Mutations in a minibinder against a Pedobacter DUF4142 protein

The target is a DUF4142 domain-containing protein from Pedobacter. The site is a mostly helical surface, with hydrophobic side chains bordered by polar and charged ones, together with nearby loops. All structures and outcomes here come from computation, and no affinity has been measured.

Target sequence: MKKMKLGLVSIMLILFYSCKSDRLQTYEIEDATFVSMVISELAFQENLNQRLALTDDPALVQWSKKRKENIQNYINELKLKTNLAGLSLSGVALTVQQFELMNQLSELKGLALKSFLLKQLVNSDQEMIGLHVKAIGARGLKNADFREWADSKISFWQSHLNESQVIKL

Starting minibinder, 68 residues: QSDYEDIFRESMEALLKSGDLDPETLNSRFISIYRAFREFYKKNGGEPSDSFDDLFLEFWRLLRERLA

Folding the sequences together gives this model.
């Protein structure tokens, strides 16, 4: 009796959760909103990358060139997916928090500067992954084709993050 | 279904409590587990639920705070 009742309740709860319509698509993110979020973060990455390129470490300088190329390729795909031919990192304002981080960088030198740059680049690559997971979720991008493209970019940002995390100083 | 969310949650909790995995491995395993469960939902006629995506994002935030 109790085992049968508990089994029936568990089955009903499982079926209820499986059939519950909380999963109804309530996609809410406009293309321009997602573009704005990723462009803001990419502008920050470009500022960090410019500082990385000025270090005295040839391996970091070479890596900064690779990062710049990767980011430009991502932006080119984003332009095509959104039909925003004028999309650019030029003139994009940093957030208050990003600006404060750039000010902290200006006070650092040598190993402390390089360590802080790498930490911020790793954190920014992690932010990009989080933005793309949000974009493909149930409350994500309204545009289905753009949502599928964003899904395909998670592995791109994972690879980018992995490169950041294996850099030795 | 809820059993799979519990398994996902337990897997993410175990990884977050791991003291011996490097940051690259932790990030990679978080993403791999998320991808595996998302593919499972697709193959079994479901769509990813917002509770599942939100759960990943919460653990992703916690991991980033730990690694900061």
């Amino acid at each position: 009796m109790k085992k049968m009742k508990l089994g029936l309740v568990s089955i009903m709860l499982i079926l209820f959760y499986s059939c519950k319509s909380d999963r109804l698509q309530t996609y809410e993110i406009e293309d321009a909103t997602f573009v704005s979020m990723v462009i803001s973060e990419l502008a920050f990455q470009e500022n960090l990358n410019q500082r990385l390129a000025l270090t005295d470490d040839p391996a970091l300088v070479q890596w900064s060139k690779k990062r710049k190329e990767n980011i430009q390729n991502y932006i080119n795909e984003l332009k095509l997916k959104t039909n925003l031919a004028g999309l650019s990192l030029s003139g994009v304002a940093l957030t208050v928090q990003q600006f404060e981080l750039m000010n902290q960088l200006s006070e650092l030198k040598g190993l402390a500067l390089k360590s802080f740059l790498l930490k911020q680049l790793v954190n920014s690559d992690q932010e990009m992954i989080g933005l793309h997971v949000k974009a493909i979720g149930a409350r994500g991008l309204k545009n289905a084709d753009f949502r599928e493209w964003a899904d395909s970019k998670i592995s791109f940002w994972q690879s980018h993050l992995n490169e950041s995390q294996v850099i030795k100083l | 279904q809820s059993d799979y969310e519990d398994i996902f949650r337990e897997s993410m909790e175990a990884l977050l409590k791991s003291g011996d995995l490097d940051p690259e491995t932790l990030n990679s395993r978080f993403i791999s587990i998320y991808r595996a469960f998302r593919e499972f939902y697709k193959k079994n006629g479901g769509e990813p639920s917002d509770s599942f995506d939100d759960l990943f994002l919460e653990f992703w935030r916690l991991l980033r705070e730990r690694l900061a």

Initially, binder helices 2 and 3 set Ile31, Tyr34, Phe56, Leu57 and Trp60 against the patch around target Ile129 and Val133, flanked by salt bridges to target Glu127, Arg139 and Asp151. Below, residues belong to the binder unless marked as the target's. Each mutant is made from and compared with the working design, the best so far, and its mutations are carried forward only where stated.

1. Asp3Phe with Leu57Lys ranks far worse, and no reliable binding pose emerges. Asp3 in helix 1 has no stable contact, whereas Leu57 in helix 3 rests on target Gly130, Val133 and Lys134. Placing a positive charge on a nonpolar patch beside a target lysine is the likelier cause.

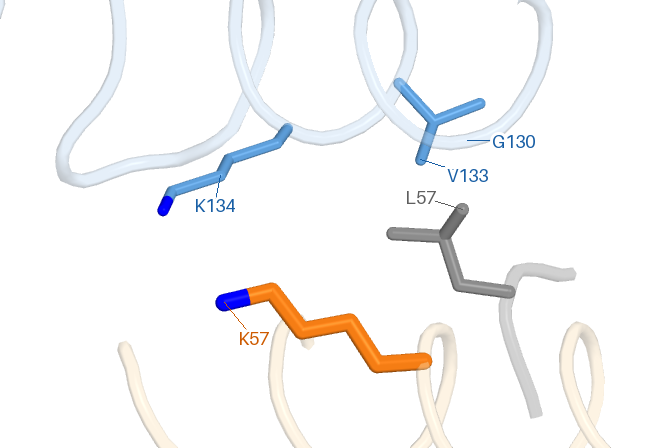
Leu57Lys, with the old side chain in gray, the new one in orange, and target Gly130, Val133 and Lys134 in blue. In every panel, a dashed line is a polar contact in that particular model; the description keeps to bonds found in a majority of the models.

2. Glu47Gln with Phe56Leu is strongly disfavored by the calculation, which cannot place the binder with confidence. In the working design, loop residue Glu47 lies against target Gln25 and makes a backbone hydrogen bond to target Arg23, while Phe56 covers target Val133. The smaller leucine may cover that valine poorly, though either mutation could be responsible.

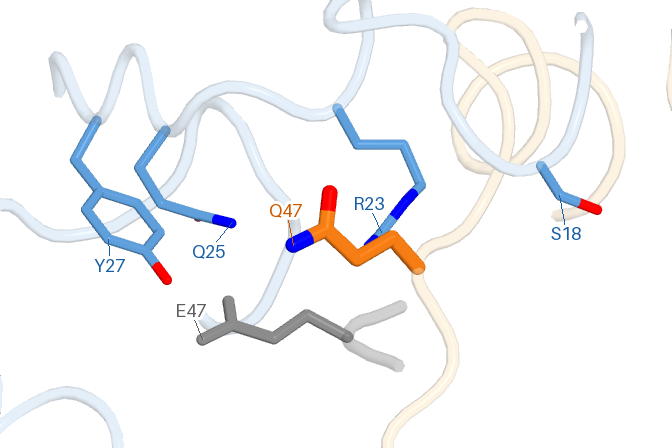
Glu47Gln, with the mutant laid onto the earlier pose, near target Ser18, Arg23, Gln25 and Tyr27.

3. Glu24Gln with Leu67Val ranks about the same. The pose shifts, but position 24 in helix 2 still meets target Asn162, and position 67 in helix 3 still only grazes target Gln126. The negative charge at 24 appears dispensable.

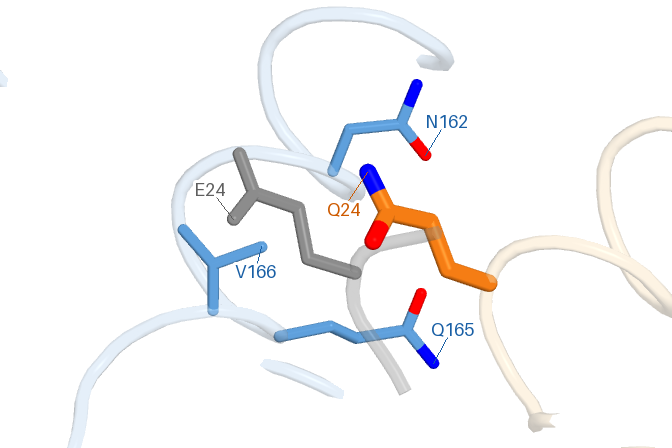
Glu24Gln beside target Asn162, Gln165 and Val166.

4. Glu24Lys with Glu47Pro leaves predicted affinity essentially unchanged. In a shifted pose, Lys24 keeps the contact with target Asn162. Pro47 stays against target Gln25 but loses the backbone hydrogen bond to target Arg23, suggesting that this bond is not essential.

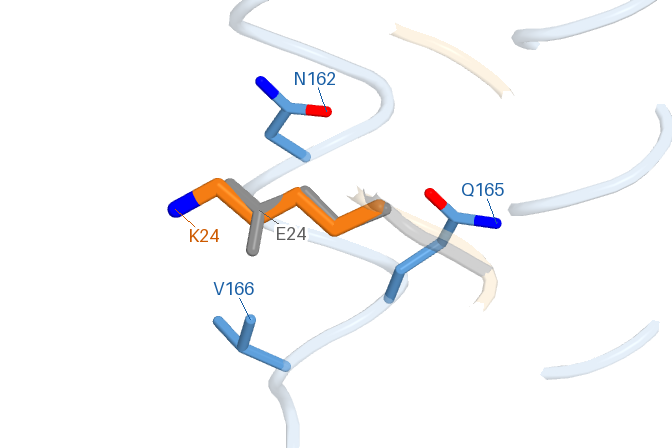
Glu24Lys, with the old binder laid onto the new pose, near target Asn162, Gln165 and Val166.

5. With Arg38Leu and Arg64Glu, predicted binding is much weaker, and no dependable pose is found. Arg38 in helix 2 normally pairs with target Asp151 and hydrogen-bonds to the backbone of target Ile136. Arg64 in helix 3 pairs with target Glu127 and bonds to target Asn123. Leucine cannot make such polar links and glutamate would face a like charge, so both mutations plausibly contribute.

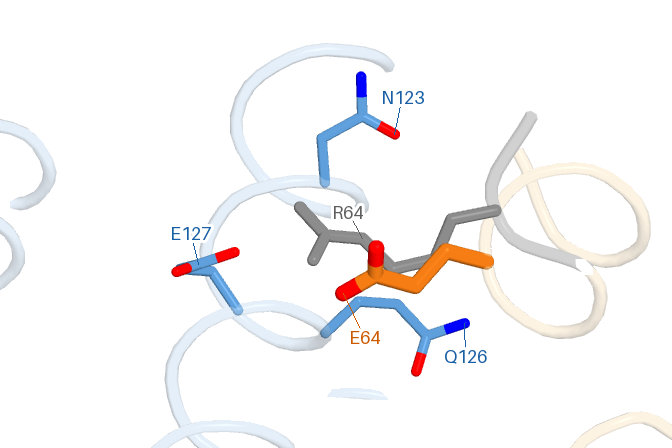
Arg64Glu beside target Asn123, Gln126 and Glu127.

6. Gln1Val with Asn27Leu ranks far worse, leaving the binder's placement uncertain. Gln1 has no lasting contact, but Asn27 in helix 2 hydrogen-bonds to target Gln126 and Gln165 and touches target Leu161. Leucine probably suits this spot poorly because it offers those amides no partner.

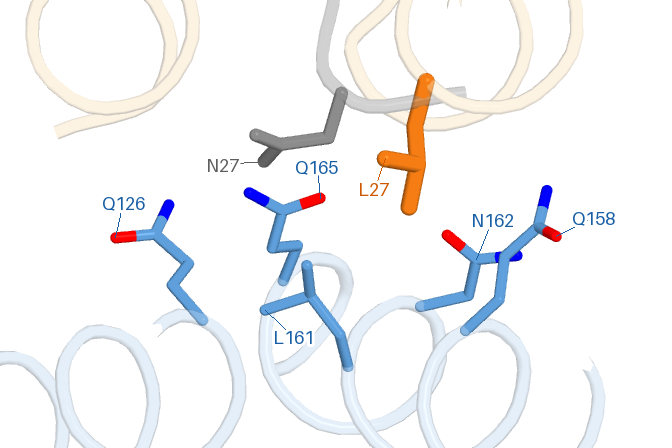
Asn27Leu among target Gln126, Gln158, Leu161, Asn162 and Gln165.

7. The mutant carrying Glu24Lys and Asp50Glu is predicted to bind more tightly and becomes the working design. The pose shifts, and Lys24 reaches target Val166 as well as Asn162. Glu50 in helix 3 keeps the salt bridge to target Arg139 while leaving target Ala138. Since Glu24Lys brings no gain in mutant 4, the longer acid may be what helps, but Glu47Pro clouds that comparison.

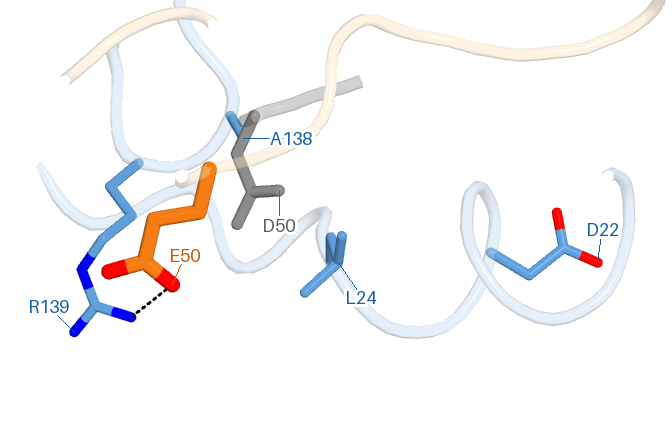
Asp50Glu near target Asp22, Leu24, Ala138 and Arg139.

8. With Ile31Val and Arg35Glu, both in helix 2, predicted affinity decreases. In an altered pose, the shorter Val31 keeps target Gln158 but loses target Ile129. Glu35 gives up arginine's salt bridge and hydrogen bond to target Asp151 and only brushes target Ile154. Reduced packing and repulsion between the acids are both possible causes.

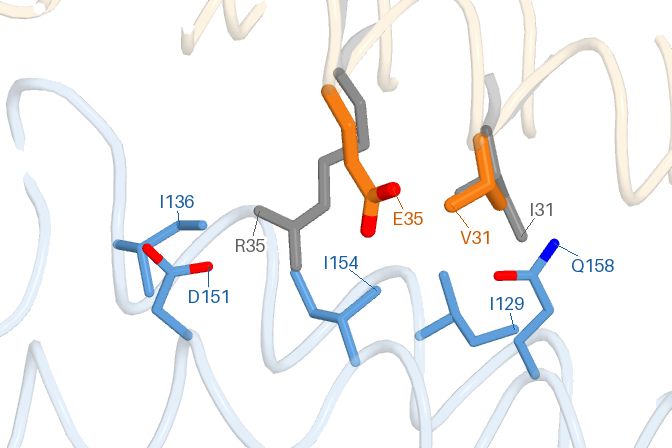
Ile31Val and Arg35Glu with target Ile129, Ile136, Asp151, Ile154 and Gln158.

9. Asn27Ser with Leu57Phe is strongly favored by the calculation, and both mutations join the working design. Phe57 meets the same target residues as leucine (Gly130, Val133 and Lys134), and its flat ring may better fill the space over the glycine. Ser27 retains only the hydrogen bond to target Gln165. As the binder resettles, Pro23 meets target Gln165, Ser28 bonds to target Asn162, and Arg64 bonds to target Gln126. Meanwhile Ile31 leaves target Ile129, and Arg35 loses its hydrogen bond to target Asp151 and its close contact with target Ile154. The gain cannot be assigned to either mutation alone.

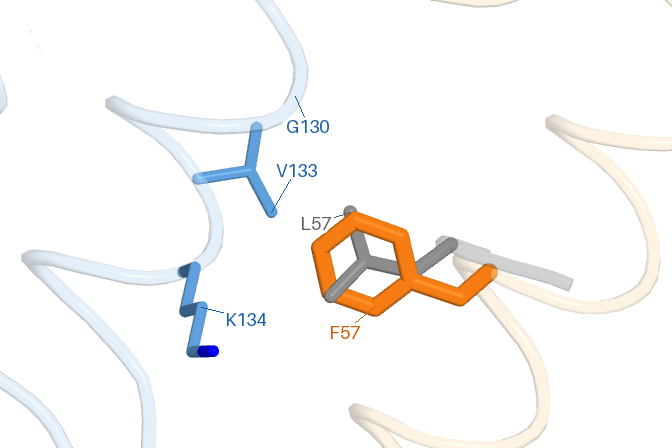
Leu57Phe against target Gly130, Val133 and Lys134.

10. Arg35Lys with Glu47Ser makes little difference to predicted binding. Arg35 by now only skims target Ile154, and Lys35 finds a hydrogen bond to target Ser155. Ser47 loses glutamate's bond to target Tyr27 and most of its contact with target Gln25, to which Pro48 also stops bonding. These loop contacts may be minor, or offset by the new bond.

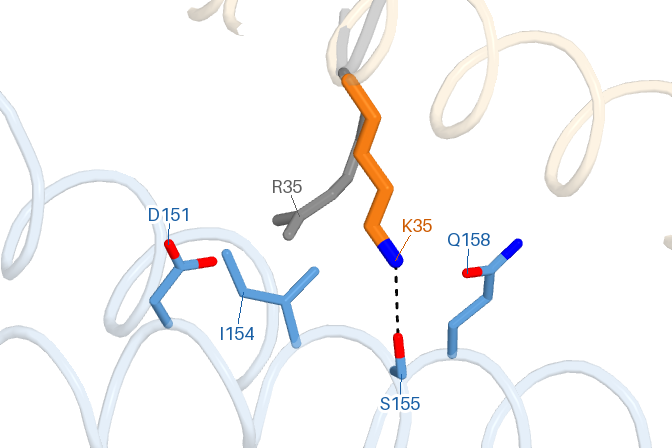
Arg35Lys near target Asp151, Ile154, Ser155 and Gln158.

11. Tyr34Leu with Glu50Pro ranks worse. Leu34 in helix 2 still touches target Val133. Pro50 lies against target Leu24, Ala138 and Arg139 but cannot form the salt bridge, and the shifted pose lacks the bond from Pro48 to target Gln25. The missing charge is a plausible cause, as is the smaller side chain at 34.

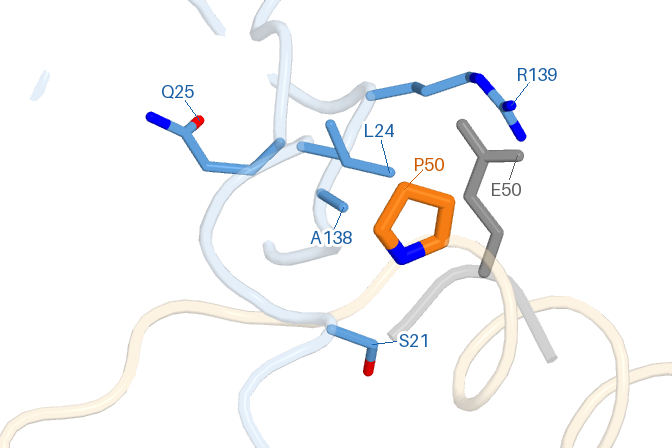
Glu50Pro near target Ser21, Leu24, Gln25, Ala138 and Arg139.

12. Arg29Lys with Asn44Gln, both in helix 2, ranks about level with the working design. Neither residue at 29 holds a target contact. Gln44 loses asparagine's contact with target Leu15, and Pro48 again loses its bond to target Gln25, so neither interaction seems to matter much.

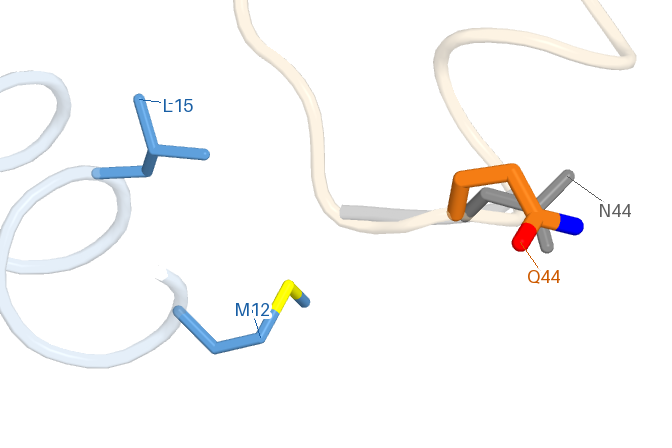
Asn44Gln beside target Met12 and Leu15.

13. With Lys24Glu and Phe57Gln, the binder is predicted to bind more weakly. Glu24 keeps lysine's contacts with target Asn162 and Val166, whereas Gln57 trades the ring's packing for a hydrogen bond to the backbone of target Gly130. The pose moves, parting Pro23 from target Gln165 and breaking the Arg64 bond to target Gln126, although Tyr34, Trp60 and Arg64 gain other contacts. Loss of the ring is the likelier explanation.

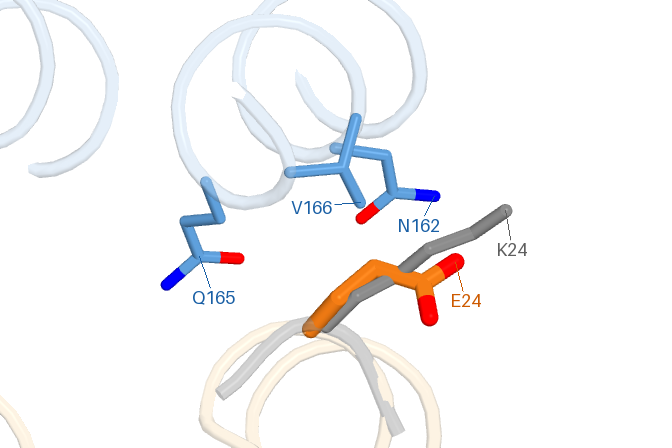
Lys24Glu beside target Asn162, Gln165 and Val166.

14. Ser2Leu with Asp3Phe is neither favored nor disfavored. Asp3 has only a glancing contact with target Ile14, and neither new side chain engages the target. This tolerance supports Leu57Lys as the cause of the loss in mutant 1, though the backgrounds differ.

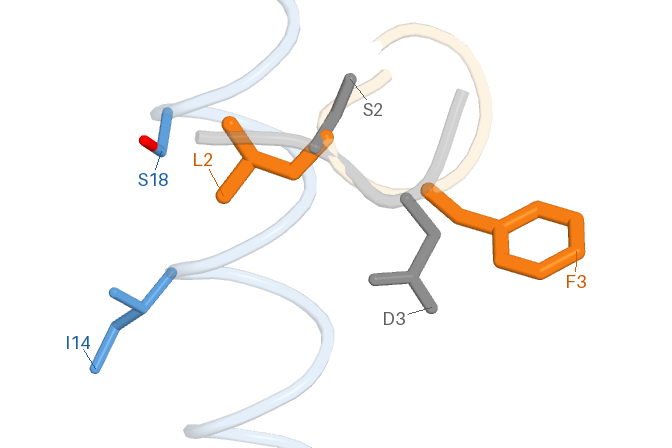
Ser2Leu and Asp3Phe with target Ile14 and Ser18.

15. For Pro23Asn with Phe57Ile, predicted affinity decreases sharply. Asn23 in helix 2 scarcely reaches target Gln165, where proline sits closely, and Ile57 keeps target Gly130 and Val133 but loses Lys134. Arg64 loses its bond to target Gln126, while it and Trp60 pick up other contacts. Branched isoleucine may replace the ring poorly, and removing proline may also disturb the helix's beginning.

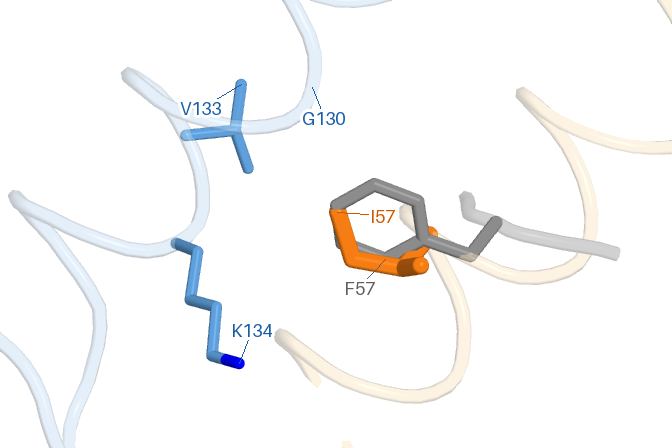
Phe57Ile with target Gly130, Val133 and Lys134.

16. Pro48Leu with Leu67His ranks far worse. In a shifted pose, Leu48 exchanges the backbone bond to target Gln25 for packing against target Gln25, Gly137 and Ala138. His67 loses leucine's faint contacts with target Gln126 and Gln165. The contacts do not explain so large a drop; a changed loop shape or poorer packing within the binder might.

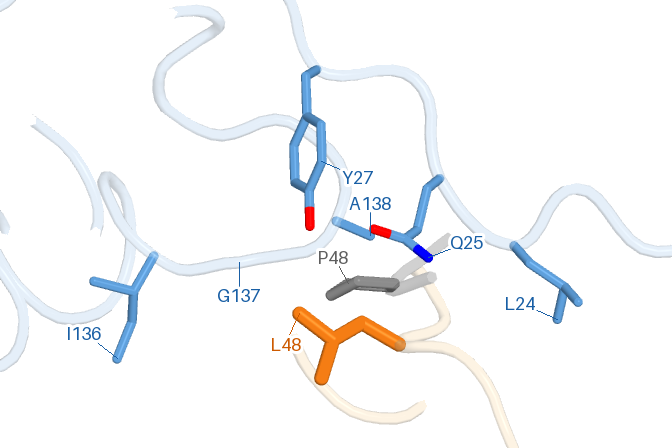
Pro48Leu among target Leu24, Gln25, Tyr27, Ile136, Gly137 and Ala138.

17. Pro23Thr with Leu67Ser gives much weaker predicted binding. Thr23 preserves the contact with target Gln165, and Ser67 adds a hydrogen bond to target Gln126. However, Arg64 loses its bond to that glutamine and Ser28 its bond to target Asn162, and new contacts by Ile31, Trp60 and Arg64 apparently do not compensate. Either mutation could be unsettling this polar network.

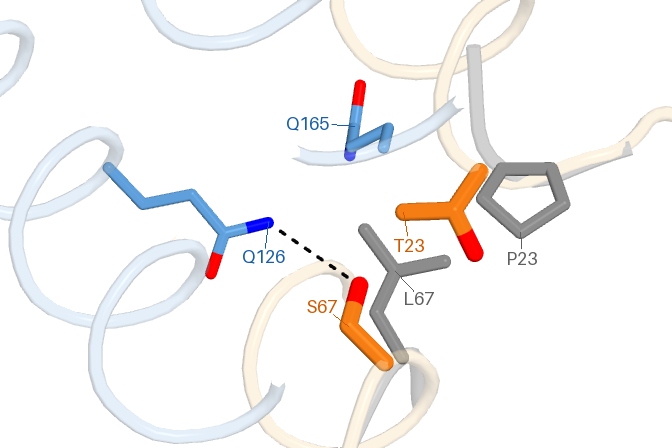
Pro23Thr and Leu67Ser with target Gln126 and Gln165.

The best design overall is mutant 9, which carries Glu24Lys, Asn27Ser, Asp50Glu and Leu57Phe. It ranks far better than the start, and its interface is predicted with confidence.

Final sequence: QSDYEDIFRESMEALLKSGDLDPKTLSSRFISIYRAFREFYKKNGGEPSESFDDLFFEFWRLLRERLA

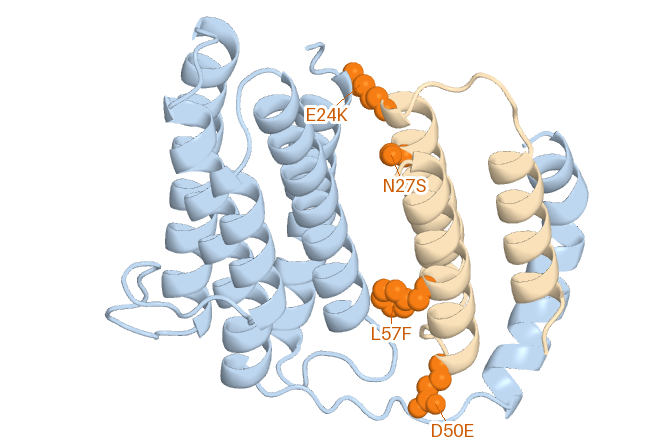
The final complex, with the target in pale blue, the binder in pale orange, and side chains that differ from the start as orange spheres.

The predictions favor an aromatic center: Tyr34 and Phe56 on target Val133, Trp60 on target Gln126 and Ile129, and Phe57 over target Gly130. Around it they favor complementary charges, with Arg38 facing target Asp151, Glu50 facing target Arg139, and Arg64 facing target Glu127. Small hydrogen-bonding side chains at 27 and 28 appear to suit target Gln165 and Asn162. Positions 2, 3, 24, 29, 44 and 47 look more permissive.

Because every mutant pairs two mutations, single-position preferences remain inferences. With that caution, the predictions favor keeping Pro23, Pro48 and an aliphatic residue at 67. They argue against lysine, glutamine or isoleucine at 57, leucine at 27, 34, 38 or 56, proline at 50, and an acid at 35 or 64.